Side-chain changes in a minibinder against a PIN domain-containing protein

The target is a PIN domain-containing protein from Streptosporangiaceae.

Target sequence: MSTGYVLDDLTLHELGRGDFTVVNVVAALDSHAVRISVPALALADAHRGLHADQIDAIHGMIHRLRQVRLEPLTTTEDVLRLSAVSAYLTERLDLAAAHTVATARHLDEPILTVNLKRWEPIQDLLPWTLDVVEITE

Starting binder sequence: HFTPKQILLLPMIYSLFHKYIKKHGGATREELEALIRKSFKKFESKRISLELFDEHYDDFMEAVYAQLEADANN

Co-folded model of the target and the binder:
């Protein structure tokens, strides 16, 4: 039973940029009590190219919005789930993608992305099917 | 009662309509509904079946229109 979505780094980056559609999607999901999971490594990667005030805005949303929840790496089990996925991503370390996949698999929730095509080569490396949903207008 | 996928659709449809209205200086409901039908292929690529969309269409459209009217009165 799926009760939420896992944001990838690309969507978090657009959220930090204040993209109208992405902001409205996050607000609508939160207001309807739909969980929004933020993998810590996806969040860290999303910071690249954002100004300090944009980073503060993302962190403020995580703090204020009840359904927007940081998924940390605080236990050895968290690390094992990440490493199990990252082992398949052999040609390039993409820990943001690996943490997003590990989080989505653990929670049994779809990945929410602004760019479905980014996930196509990653899907080719994995022995299971990713459930990925694209934000569009 | 909407599913998480249906709840995801509301802001995407709202964003589509908002941008169209801003570009064209307004729109009738008939024009906005024609816009969705032209955009159906794009929404279908998000793995939302036509039957599911039609089942909840009226509820989605009234929610979107209510949001647009609220924003216009700000």
């Amino acid at each position: 039973m799926s009760t939420g979505y896992v944001l990838d780094d690309l969507t978090l980056h657009e959220l930090g940029r204040g993209d109208f559609t992405v902001v409205n999607v996050v607000a609508a999901l939160d207001s309807h009590a739909v969980r929004i999971s933020v993998p810590a490594l996806a969040l860290a990667d999303a910071h690249r190219g954002l100004h300090a005030d944009q980073i503060d805005a993302i962190h403020g949303m995580i703090h204020r919005l009840r359904q927007v929840r940081l998924e940390p790496l605080t236990t050895t089990e968290d690390v094992l789930r990440l490493s199990a996925v990252s082992a398949y991503l052999t040609e390039r370390l993409d820990l943001a993608a690996a943490h997003t996949v590990a989080t989505a698999r653990h929670l049994d929730e779809p990945i929410l992305t602004v760019n479905l095509k980014r996930w196509e080569p990653i899907q080719d490396l994995l022995p299971w099917t990713l459930d990925v949903v694209e934000i569009t207008e | 009662h909407f599913t998480p996928k249906q709840i995801l659709l509301l802001p995407m449809i709202y964003s589509l309509f908002h941008k169209y209205i801003k570009k064209h200086g307004g729109a009738t409901r008939e024009e906005l509904e024609a816009l969705i039908r032209k955009s159906f292929k794009k929404f279908e690529s998000k793995r939302i079946s036509l039957e599911l969309f039609d089942e909840h269409y009226d509820d989605f459209m009234e929610a979107v229109y209510a949001q647009l009217e609220a924003d216009a009165n700000n």

All structures and effects described here are computed predictions, and none has been confirmed by experiment.

1. L8G/P11Q/M12V ranks far lower than the starting design, which remains the template. In the binder's first helix, L8 lies against target Y5, V25, L112 and V133, P11 against target N24, V25 and A28, and M12 against target I135 and T136. The mutant cannot be placed reliably on the target. Glycine removes a hydrophobic anchor and tends to loosen helices, a plausible cause that cannot be separated from the other changes.

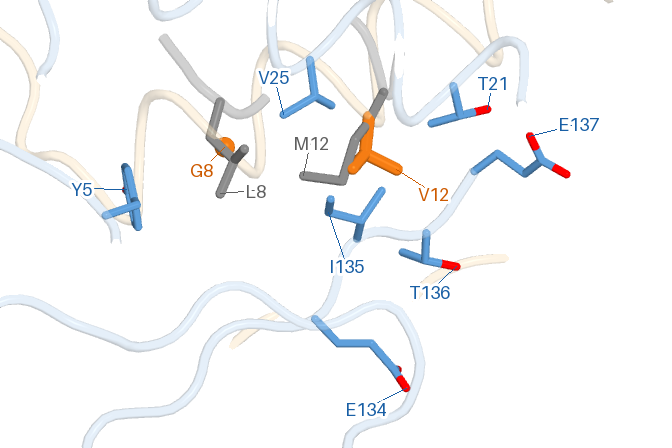
L8G and M12V overlaid on the template's pose near target Y5, V25, I135 and T136, with old side chains in gray, new ones in orange and target residues in blue. In every panel, a dashed line is a polar contact in that particular model; a bond that most other predictions lack is treated as absent in the text.

2. L16H/K19N/K42V is predicted to weaken binding greatly. All three original residues touch E137, the target's last residue: K19 forms a salt bridge with it, and K42 hydrogen-bonds to its backbone. No dependable complex emerges for the mutant. Removing two positive charges and a leucine together probably leaves this acidic end of the target with too little support.

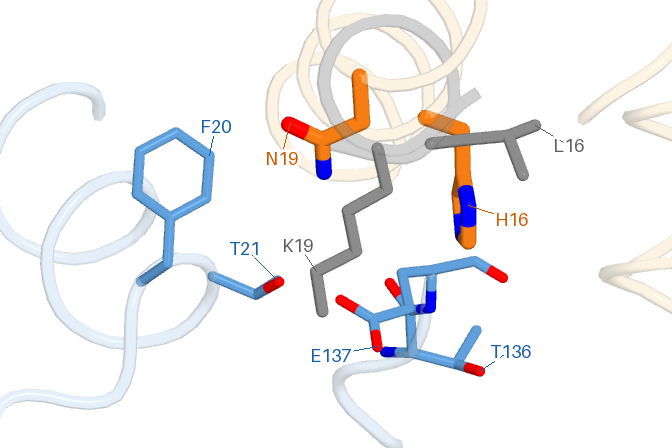
K19N and L16H overlaid on the template's pose, with target F20, T21, T136 and E137.

3. E31Q/K42E is a much poorer predicted binder, with no clear docking position. E31, in the second helix, has no stable target contact, so suspicion falls on the loop residue K42. Giving up its hold on target E137 with nothing to compensate may be the cost, though that change is not tested alone.

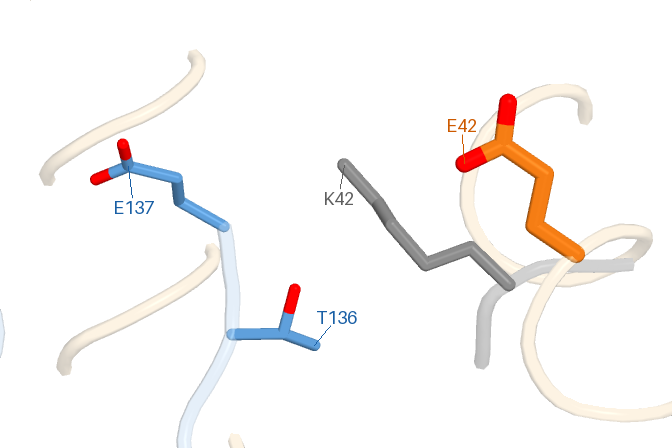
K42E superimposed on the template's pose beside target T136 and E137.

4. K5V ranks far below the template, and its placement on the target is uncertain. Binder K5 contributes a backbone hydrogen bond to target Y5, which valine could in principle also make, so the contacts do not explain the drop. One possibility is that a β-branched side chain disturbs the start of the helix.

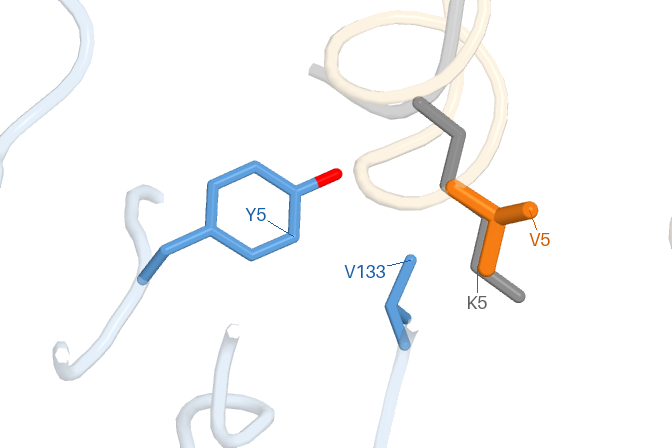
K5V superimposed on the template's pose, with target Y5 and V133.

5. S15A/H18F/K46R sharply weakens predicted binding. In the template, S15 rests on target F20 and T21 and hydrogen-bonds to T21 and E137, while H18 also meets F20. K46, in the third helix, lies along target E134 and T136 and forms a salt bridge with E134. The mutant gives no trustworthy bound structure, so the responsible change cannot be identified from this result.

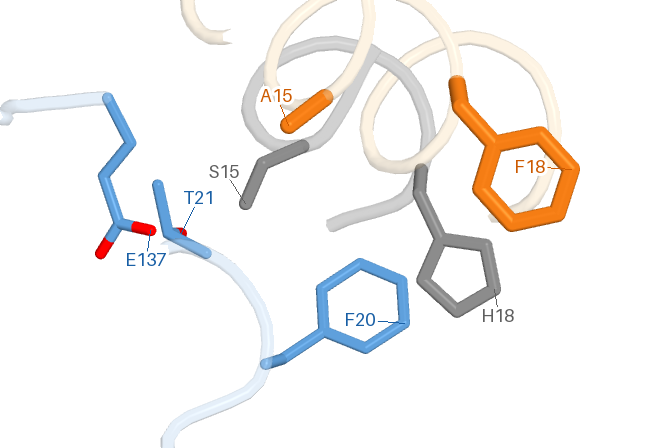
S15A and H18F overlaid on the template's pose near target F20, T21 and E137.

6. P11A is predicted to strengthen binding and becomes the template. Proline touches target N24, V25 and A28; alanine keeps the V25 contact and adds a backbone hydrogen bond to N24. Further along, binder K19 gains contact with target F20 and a hydrogen bond to T21. Proline lacks the amide hydrogen that a regular helix needs, so alanine probably lets the first helix settle more evenly against the target.

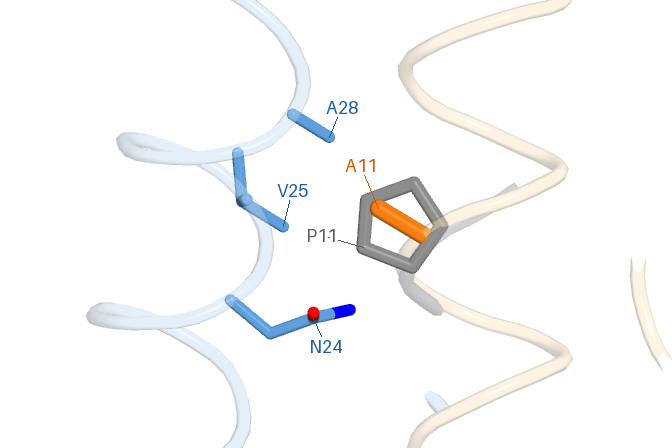
P11A with target N24, V25 and A28.

7. L8Q/S15N/F43Q ranks far lower than the new template and has no reliable binding mode. Before the changes, L8 sits against target Y5, V25 and L112, S15 against F20 and T21 with a hydrogen bond to the latter, and F43 against T136. Burying a polar amide on the hydrophobic patch under L8 is likely to be costly, in line with the glycine in mutant 1, although neither substitution is isolated.

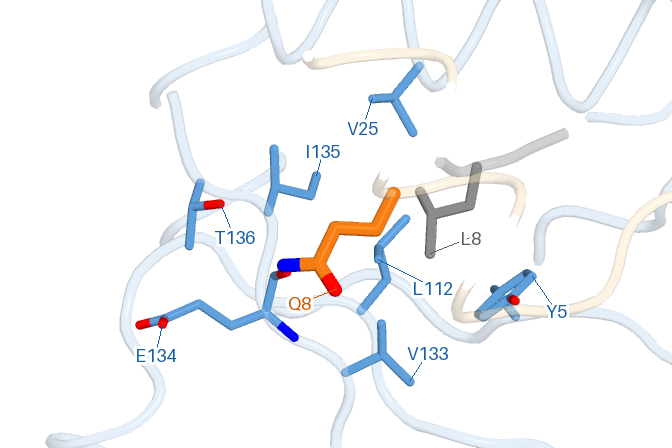
L8Q among target residues including Y5, V25, L112 and V133.

8. I7V/M12I/H18F is a better predicted binder, and all three changes enter the template. V7 keeps the contacts of isoleucine with target A28, L29 and H32. I12 only grazes target V25 and I135, whereas methionine lies against I135 and T136. F18 stays on target F20, where a less polar ring may be a better partner than histidine. Elsewhere, binder S15 switches its hydrogen bond from target T21 to N24, K46 gains one to target T136, and F43 leaves T136. No single change can be given the credit.

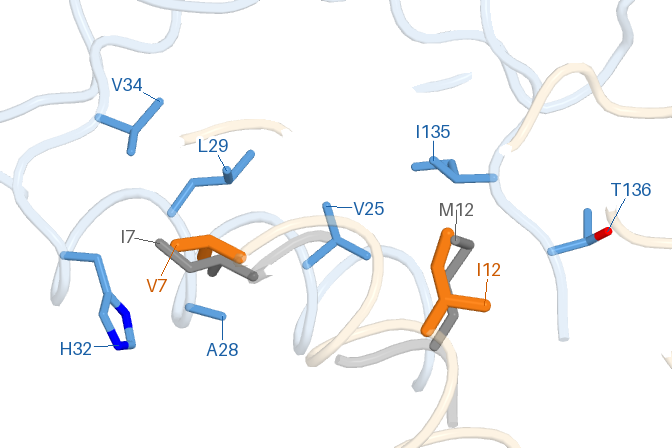
I7V and M12I with target V25, A28, L29, H32, I135 and T136.

9. With A11T/S15L/K19S, predicted binding is far weaker and no convincing complex forms. The template's small A11 and S15 face the target helix carrying F20, T21, N24 and V25, and both hydrogen-bond to N24. Larger side chains may push the two helices apart. Serine is also probably too short to replace K19, which reaches target F20, T21 and E137.

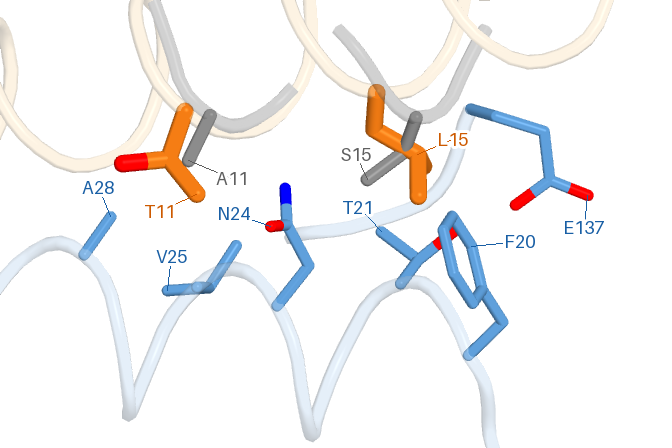
S15L and A11T overlaid on the template's pose, facing target F20, T21, N24, V25 and A28.

10. P4I/K42S/K46Q ranks much lower, with its position on the target unresolved. Binder P4 touches target V34, and K42 holds target E137. K46 engages target E134 through both a salt bridge and a bond between backbones, and also hydrogen-bonds to T136. Neutralizing both lysines may release the target's acidic C-terminal segment, though the loss of proline at the start of the helix could contribute.

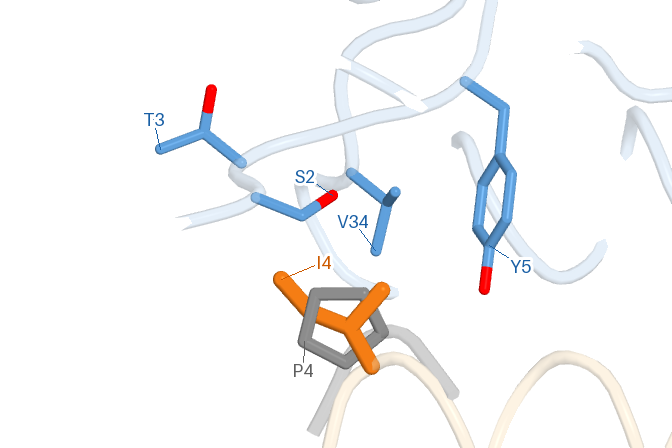
P4I with target S2, T3, Y5 and V34.

11. K19Y is a far poorer predicted binder. Tyrosine still meets target F20 but loses the lysine's hydrogen bond to T21 and its salt bridge with E137. The effect spreads: binder K46 lets go of target E134, while K42 gains a hydrogen bond to the backbone of target V132. This single change suggests that position 19 needs a flexible, charged hydrogen-bond donor, and that an aromatic contact with F20 is no substitute.

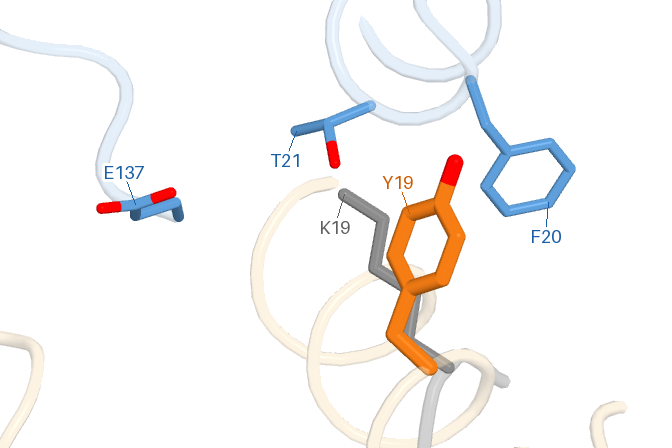
K19Y beside target F20, T21 and E137.

12. I12K/K46Y/R47T is predicted to weaken binding severely and yields no credible docked structure. It puts a charge where I12 lightly brushes the hydrophobic target residues V25 and I135. It also removes the lysine paired with target E134 and the arginine resting on target L116. Either the polarity mismatch or the lost third-helix contacts could account for the result.

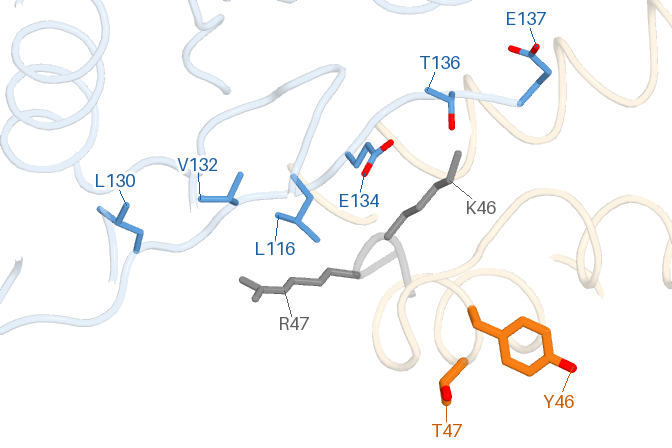
K46Y and R47T superimposed on the template's pose near target L116, V132, E134 and T136.

13. Y14H/K46Y/R47S ranks far below the template. Y14 covers target F20 and N24, whereas the smaller histidine only just reaches N24. Neither Y46 nor S47 keeps a lasting contact, so their predecessors' links to target E134, T136 and L116 disappear. The binder seems to lose its grip in two places at once, and the share of each is unknown.

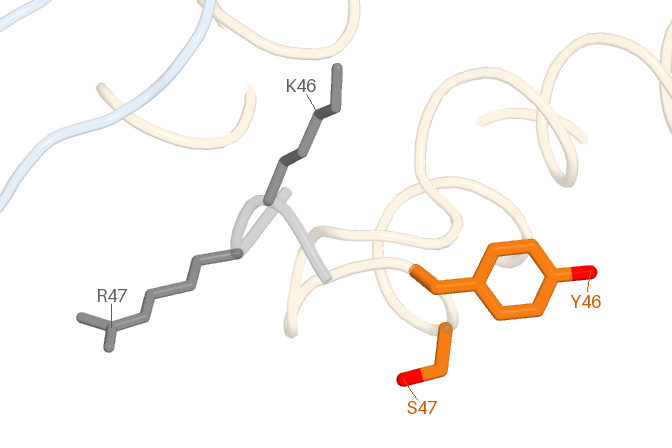
K46Y and R47S with the template laid onto the mutant's pose, where no target residue is near enough to draw.

14. S15V/K42D/K46R is a poorer predicted binder. V15 touches target F20, T21 and N24 but cannot make serine's hydrogen bond to N24. Binder A11 also loses its bond to N24, and Y14 and K19 come off target F20, as if valine were wedging the helices apart. D42 and R46 make no persistent target contact. Arginine thus keeps the charge of K46 without reproducing its pairing with target E134 here.

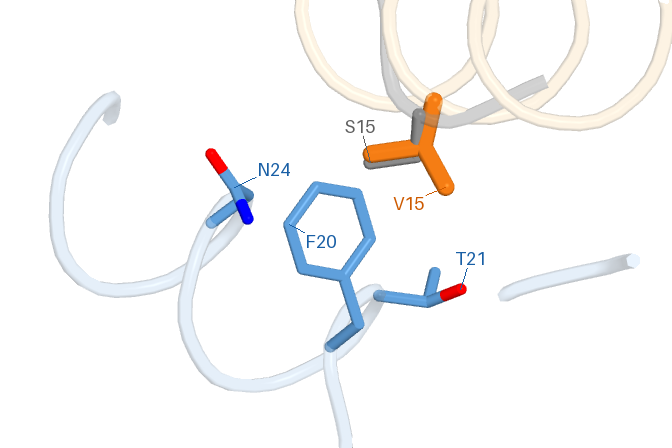
S15V with target F20, T21 and N24.

15. S39R/K42D ranks higher and becomes the template. S39, in the second helix, has no regular target contact, but the longer arginine hydrogen-bonds to the backbone of target E134. D42 gives up the lysine's hold on target E137. Also lost are the contact of binder L8 with target V25, the K19 salt bridge with E137 and the K46 backbone bond with E134. The new arginine bond may outweigh these losses, though it is not tested alone. K42 is evidently dispensable in this setting.

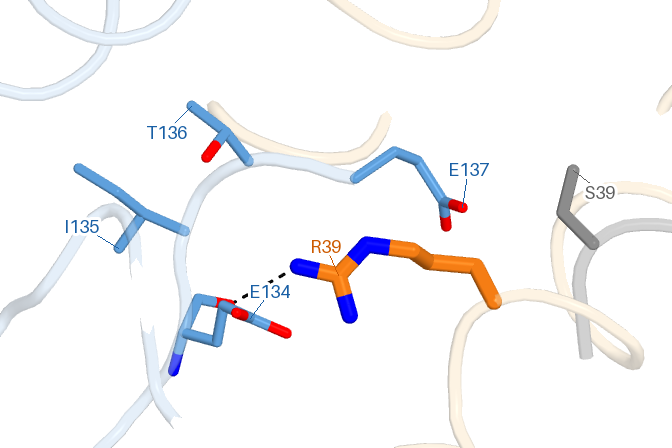
S39R with target E134, I135, T136 and E137.

16. Y14F/S15A/A63E strengthens predicted binding and is carried forward. F14 stays on target F20 but leaves N24. A15 keeps its contacts with target F20 and T21 without serine's hydrogen bond to N24. Position 63 has no consistent target contact before or after, and binder K5 loses its backbone bond to target Y5. The contacts alone do not explain the gain, but shedding two hydroxyls may suit the nonpolar surroundings of F20, and alanine favors a helix.

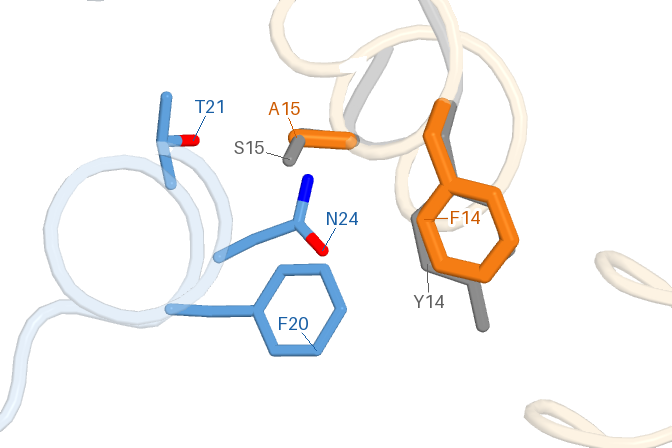
S15A and Y14F with target F20, T21 and N24.

The best design overall is mutant 16, which carries I7V/P11A/M12I/Y14F/S15A/H18F/S39R/K42D/A63E. It ranks far higher than the starting design, and its interface is predicted with confidence.

Final binder sequence: HFTPKQVLLLAIIFALFFKYIKKHGGATREELEALIRKRFKDFESKRISLELFDEHYDDFMEEVYAQLEADANN

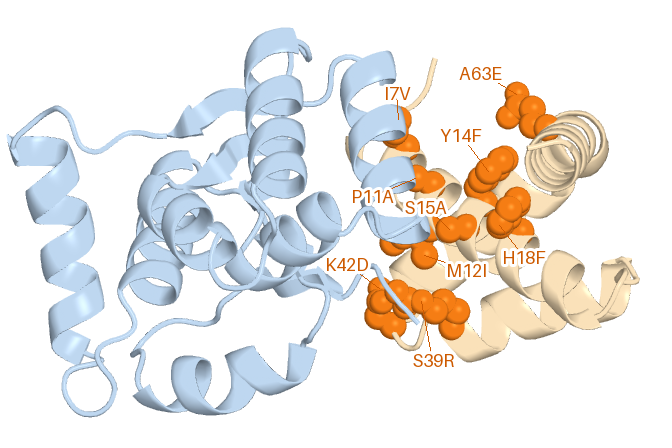
The whole final complex, with the target in pale blue, the binder in pale orange and side chains that differ from the start as orange spheres.

The predictions favor a binder whose first helix presents a mostly hydrophobic face. At one end, P4 meets target Y5 and V34, V7 covers A28, L29 and H32, L8 lies on Y5 and L112, and I12 reaches I135. At the other, binder F14 and F18 gather around target F20, joined by Q67 from the third helix, while L16 touches target E137. In between, binder positions 11 and 15 do best with small side chains, and the benefit of alanine over proline at 11 is shown by a single change.

The favored polar contacts come from long, basic side chains: K19 to target T21, and R39 to the backbone of target E134. K46 is worth keeping even though it is not among the final contacts, because every mutant that replaces it ranks lower, always alongside other changes. Since S15A and H18F each appear in an improved design, K46R is the likeliest liability in mutant 5. K42 can be given up when R39 is present.

The clearest changes to avoid are K5V and K19Y, each of which greatly weakens predicted binding on its own. With less certainty, because the evidence comes from combined changes, the predictions also disfavor glycine or glutamine at binder position 8, lysine at 12, larger side chains at 11 and 15, and removing the contacts with the target's acidic C-terminal segment without supplying another.